# Designing a minibinder against a Penicillium MYND-type domain-containing protein

Target sequence: MESVTASQLQSFNALQRPEKDASGKRNHYHFAVKALPGVPGEAVFFANPYNNHHECEGRSRISPLSPDEQAKIIVPLLLEAFVNRFDEPGPIPQMGSNMEPFAPFTWSTTDESLAQAVSRRCQAIGMRRELCDVGVTTAEELRSAEACWTKWSKGLVEAMAMYDLPDSGVENVEMTCKNCGFTPSMDKPLHPCTQCLQVSYCSMECQSANAEAHGLECAADIYY

Starting binder: MSEELREILEALFRALDGGREKEVKVYLRVLPERAEYLLPQEPPRVIKRVIRILRRYLPPENPDAQEAIYLYKYFGALYKMRR

Predicted structure:
């Protein structure tokens, strides 16, 4: 997804662009290309170094490209972040995550040639003039933004690791046939119920034999 | 679980059961291509179980299976972090 749609650009250009957030902190965003920990590819990380709101978008090969080619990947991701990301409320509000959509007042990055390339791309697509002048991130801003990146990337590694842990109290159910207890092997693997993925069987006969009992619980995963 | 994810998994299992390795490879590539669309529709438990099933039923050295597992972990983690 590398192109900017006319609709998305129009939405971005229409966003309010406050100078400060509700607590009086500057509405300024630093962005950078970052290597994703543990996964091939790079993303665009953006952070407000004054209020610590931060997000990460995308997964592609960015750093070997010329600055102009990088800008073609970066700009759509920035637009998507500000137009769409505030539509996803969380169970615990983050600063900025549940606010009305807004555009940054200013934005910047550290590499001057990248800043110039992103500025040219923004101008070329018709982005609002105030955001077509991408600044250079100050050293103080960079320290705060890098702290945000460290926190975000540690959280990503931890969240990915959670998918390696067994479910509490139920993880062994998927490792044996639910009807007869057969343990799978390379020659006789188990096949899960494709409706819920909570139970597995060694044969159609075992699935049929367990069908009534499982049918009472088969939809339970839908409610979690 | 979304109908699209279920259909992809059913096709994968039928290909595995029939020993159709080329089709298995196709469906393992389809899973990550659709992940950004599919995963916001799925509870975290579904994502976790898809990962376990891929690990259980596919050789650990299969590069398409490893790629699919990593991408599901990544998109699952992103979805959780955005909430």

All structures and outcomes here come from computation, not from experiment.

## Helix 3 and its neighbours

The binder's R55 forms a salt bridge with target D164, and its terminal R83 rests against target G90 and P91. What does R55Q+R83K do to affinity?

Prediction: Nothing meaningful, so the starting binder remains the baseline. Q55 only grazes target L165, and K83 target P91. The lost bridge may be offset by new contacts from binder K48 and R52 around target L165 and P166.

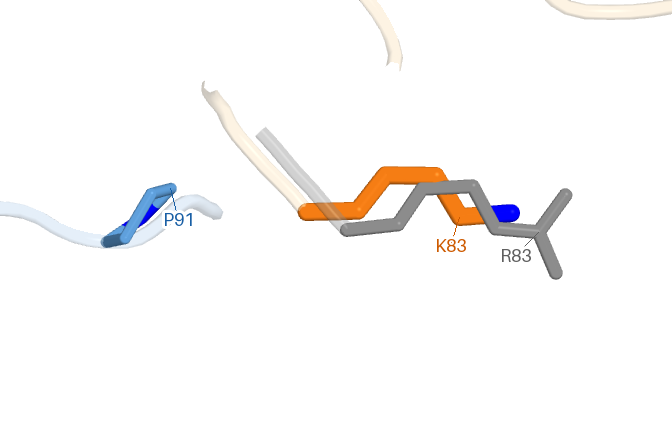
R83K near target P91, with the old binder laid onto the new pose, the old side chain gray, the new one orange and target residues blue. Dashes in these pictures mark polar contacts in a single prediction; only those that persist from model to model count as bonds in the text.

On helix 3, binder I53 lies against target P192 and L197. Does I53M gain or lose affinity compared with the baseline?

Prediction: It gains a great deal and becomes the baseline. M53 keeps the same partners, and binder R49 adds a hydrogen bond to target Q198. Flexible, unbranched methionine probably fits this nonpolar surface better.

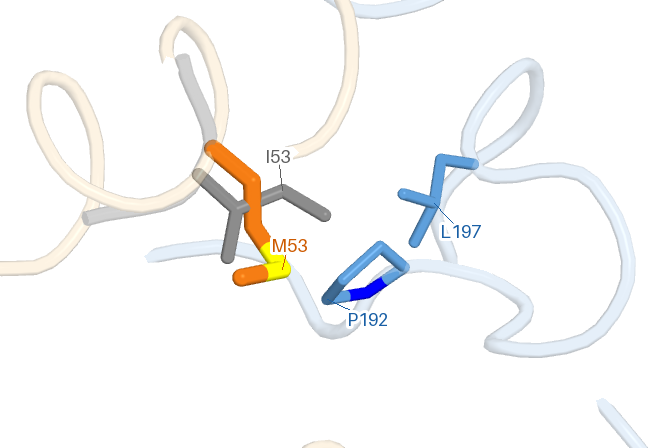
I53M beside target P192 and L197.

Binder R6, on helix 1, contacts target T194 and Q195, while the backbone of G76, on helix 4, hydrogen-bonds to target Y163. How does binding shift, if at all, with R6Y+G76D?

Prediction: Sharply downward. No reliable pose emerges, so contacts cannot explain the result. Aspartate may crowd Y163 where glycine leaves room, but either substitution could be responsible.

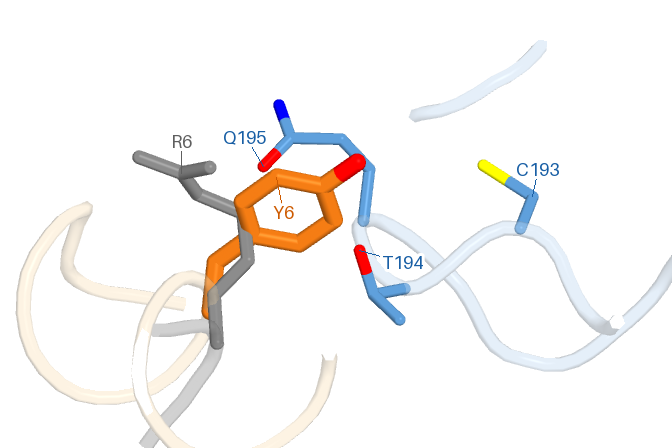
R6Y laid onto the earlier design's pose, with target C193, T194 and Q195.

Binder Y57, on helix 3, covers target P189, L190 and P192 and hydrogen-bonds to S200; binder F75, on helix 4, has no steady partner. What does Y57Q+F75Y do to affinity?

Prediction: It raises it, and both substitutions join the baseline. Q57 keeps P189 and hydrogen-bonds to the L190 backbone, while Y75 brushes target R59. An amide may suit this loop's exposed backbone, though this design cannot separate the two changes.

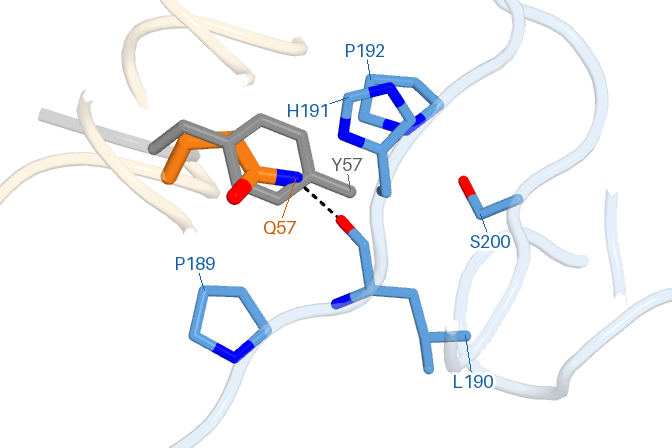
Y57Q with target P189, L190, H191, P192 and S200.

## Helix 4 near target V39, and the P189 loop

On helix 4, binder Y70 skims target G38, V39 and M160, and binder K80 leans on target M162. Does Y70W+K80E gain or lose affinity?

Prediction: It loses affinity. W70 settles against target V39, R59 and M160, while E80 leaves M162 and just reaches target Y163. Either change could carry the cost.

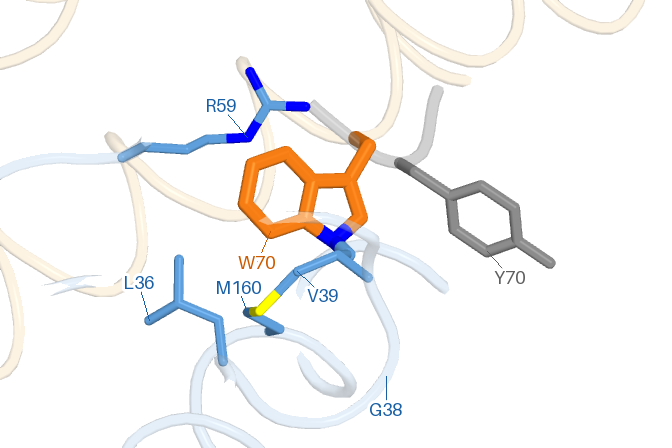
Y70W among target L36, G38, V39, R59 and M160.

Now change only Y70, with its light hold on that same patch. Can you tell how binding shifts with Y70W alone?

Prediction: It shifts downward. W70 again engages target V39, R59 and M160, but binder Y74 loses those very partners. The larger ring seems to compete with its neighbour, and new salt bridges elsewhere do not compensate.

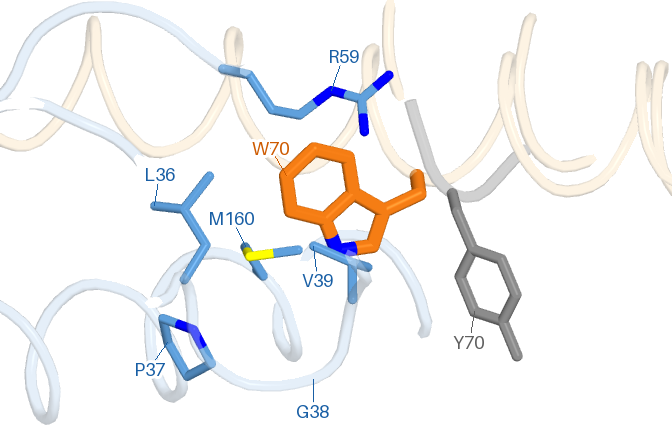
Y70W with target L36, P37, G38, V39, R59 and M160.

Binder R14, on helix 1, makes glancing contact with target M204, much as Y70 does with its own patch. What does R14K+Y70W do to affinity?

Prediction: It lowers it. K14 scarcely reaches target H191. W70 sits as before, and binder Y74 loses target V39 and R59, again suggesting competition between the rings.

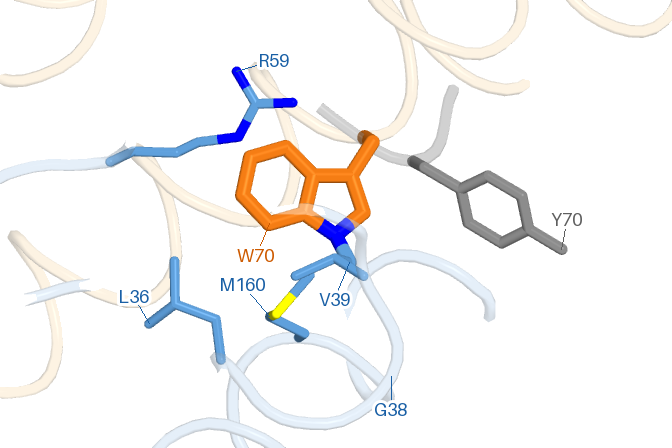
Y70W beside target L36, G38, V39, R59 and M160.

Binder Q57 touches target P189 and bonds to the L190 backbone, while binder Y70 skirts target V39. Does Q57Y+Y70W gain or lose affinity?

Prediction: It loses heavily. Y57 recovers its former contacts, W70 moves to target P40, and binder R49 loses its bridge to target D167. The drop exceeds that of Y70W alone, suggesting that glutamine suits position 57 better even though tyrosine touches more.

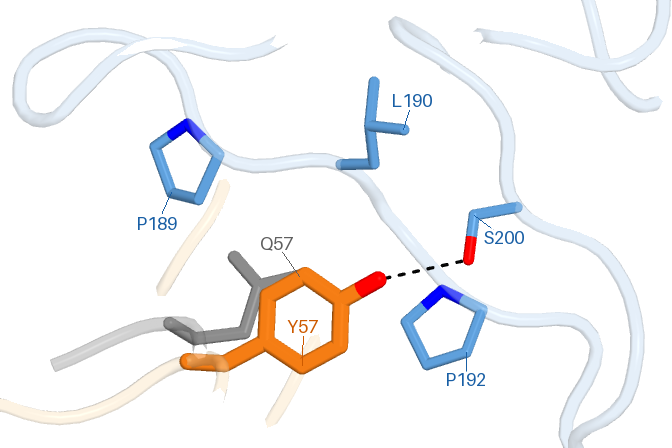
Q57Y with target P189, L190, P192 and S200.

## The faces of helices 3 and 4

Binder L9, on helix 1, grazes target T194 and L197. On helix 3, R49 bridges to target D167 and D221, hydrogen-bonds to the C196 backbone and lies along L197 and Q198. How does binding shift with L9F+R49A?

Prediction: Far downward. F9 only brushes T194, and A49 retains just L197. Losing arginine's charge and reach is the likeliest cause, although L9F may contribute.

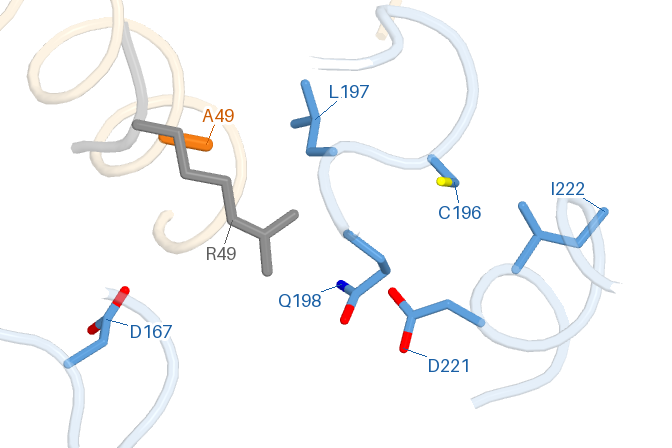
R49A with target D167, C196, L197, Q198, D221 and I222.

Binder Y74, on helix 4, nestles among target L36, V39, R59, L156 and M160. What does Y74I do to affinity?

Prediction: It lowers it greatly. I74 holds only V39 and M160, and binder K73 loses M160. A short, branched side chain apparently cannot span the surface that the aromatic ring covers.

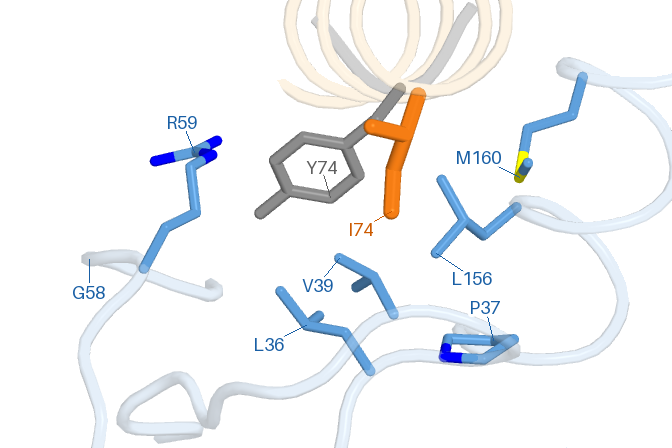
Y74I among target L36, V39, R59, L156 and M160.

Binder V46, on helix 3, touches target I222; M81, on helix 4, lies across target W152, G155 and L156. Does V46L+M81Q gain or lose affinity?

Prediction: It loses affinity. L46 keeps I222, whereas Q81 keeps G155 and L156 but gives up W152. A polar amide plausibly suits this greasy patch less well, though its effect is not isolated.

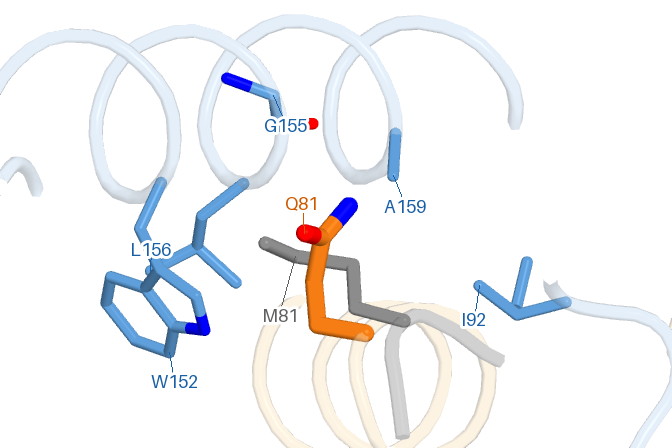
M81Q with target I92, W152, G155, L156 and A159.

Return to binder Y74, between target L36 and M160, and binder G76, whose backbone bonds to target Y163. How does binding shift, if at all, with Y74W+G76I?

Prediction: Steeply downward. The binder cannot be placed with confidence, leaving no contacts to interpret. Added bulk at either position might stop helix 4 from seating.

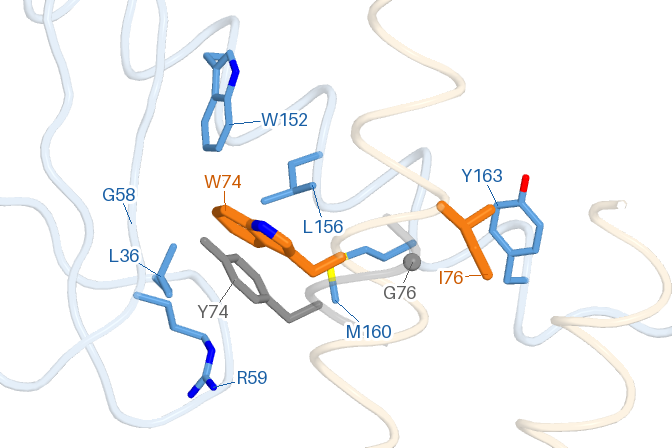
Y74W+G76I with target L36, R59, W152, L156, M160 and Y163.

Binder I47, on helix 3, rests on target Y163, and L71, on helix 4, on target R59. What does I47K+L71M do to affinity?

Prediction: It lowers it substantially. Both new side chains keep their partners, so the local contacts do not explain the drop; farther off, binder D17 loses contact with target H191. Partly burying lysine's charge is one possible cost.

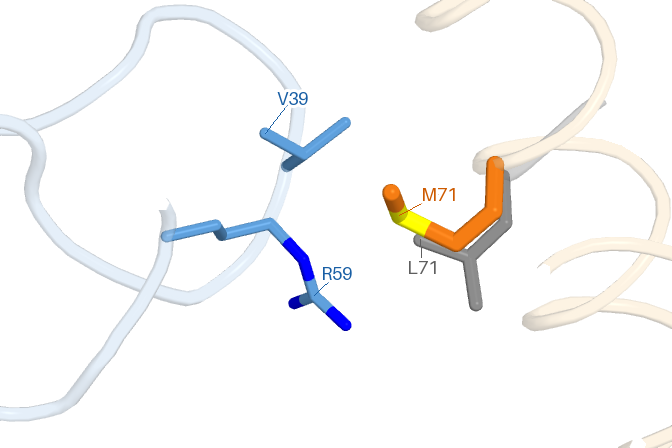
L71M beside target V39 and R59.

## Helix 1 and the end of helix 4

Binder E10, on helix 1, touches and hydrogen-bonds to target T194. Binder R82, ending helix 4, sits against the like-charged target R85. Does E10R+R82Y gain or lose affinity?

Prediction: It loses a great deal. R10 keeps the T194 contacts and Y82 hydrogen-bonds to target W152, but binder F13, R45 and R49 lose links to target T194, D221 and D167, respectively. The charge reversal may unsettle that region, though neither substitution is tested alone.

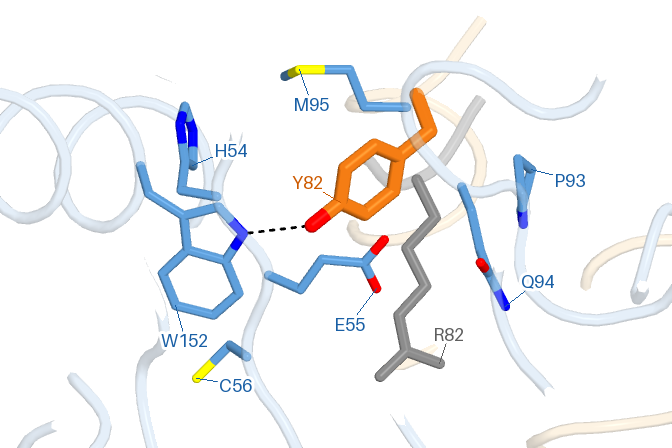
R82Y with target H54, E55, C56, P93, Q94, M95 and W152.

Binder P32, in helix 2, has no lasting target contact, while binder K80 leans on target M162. Can you tell how binding shifts with P32A+K80E?

Prediction: It shifts upward, and this design becomes the baseline. A32 still has no steady partner, E80 merely grazes target Y163, and binder P44 gains contact with Y163. These contacts explain little. Replacing proline may steady helix 2, but neither substitution can take sole credit.

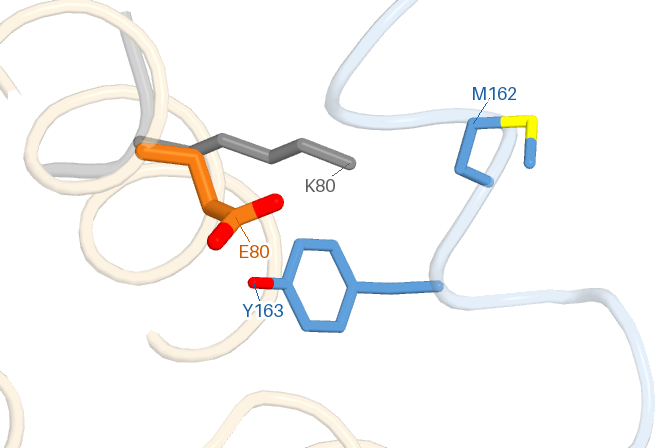
K80E beside target M162 and Y163.

Binder D17, on helix 1, touches and hydrogen-bonds to target H191; binder Y74 still spans target L36, V39, R59, L156 and M160. What does D17E+Y74L do to affinity?

Prediction: It lowers it sharply. E17 loses the hydrogen bond and only skims H191 and its surroundings, while L74 keeps just L156 and M160. As with Y74I, losing the ring probably hurts, and the longer acid may add to the cost.

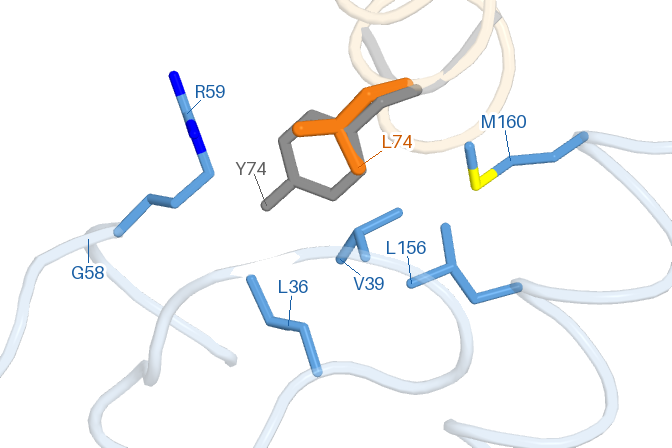
Y74L among target L36, V39, G58, R59, L156 and M160.

## The whole interface

The best design carries P32A+I53M+Y57Q+F75Y+K80E. Its interface is modelled with confidence, and it is predicted to bind far better than the starting binder.

Final binder: MSEELREILEALFRALDGGREKEVKVYLRVLAERAEYLLPQEPPRVIKRVIRMLRRQLPPENPDAQEAIYLYKYYGALYEMRR

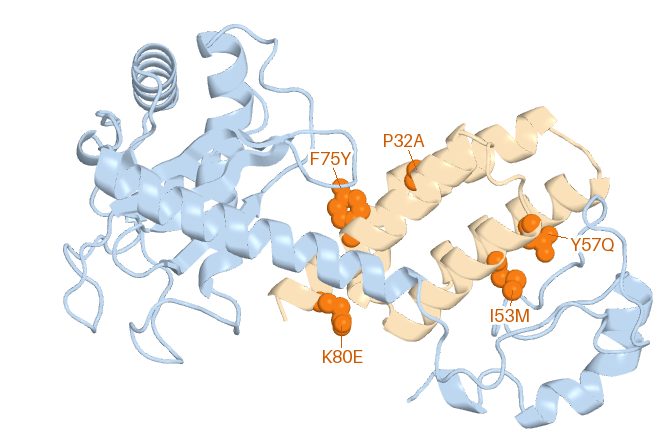
The final complex, with the target pale blue, the binder pale orange and side chains that differ from the start as orange spheres.

What, then, does this target want? On binder helix 3, the predictions favor flexible, nonpolar methionine at 53 against target P192 and L197, the only gain traced to a single substitution. Paired changes also point to glutamine at 57 for the target's L190 backbone and arginine at 49 for target D167.

On helix 4, they favor tyrosine at 74, spanning the target patch around V39 and M160, and no tryptophan at 70 to compete with it. More tentatively, they favor keeping the binder's tiny G76 and nonpolar I47 beside target Y163, its M81 on target W152, and its acidic E10 and D17 for target T194 and H191.

They weigh against trading the ring at 74 for an aliphatic chain, adding bulk where helix 4 already fits closely, and putting polar groups on nonpolar contacts.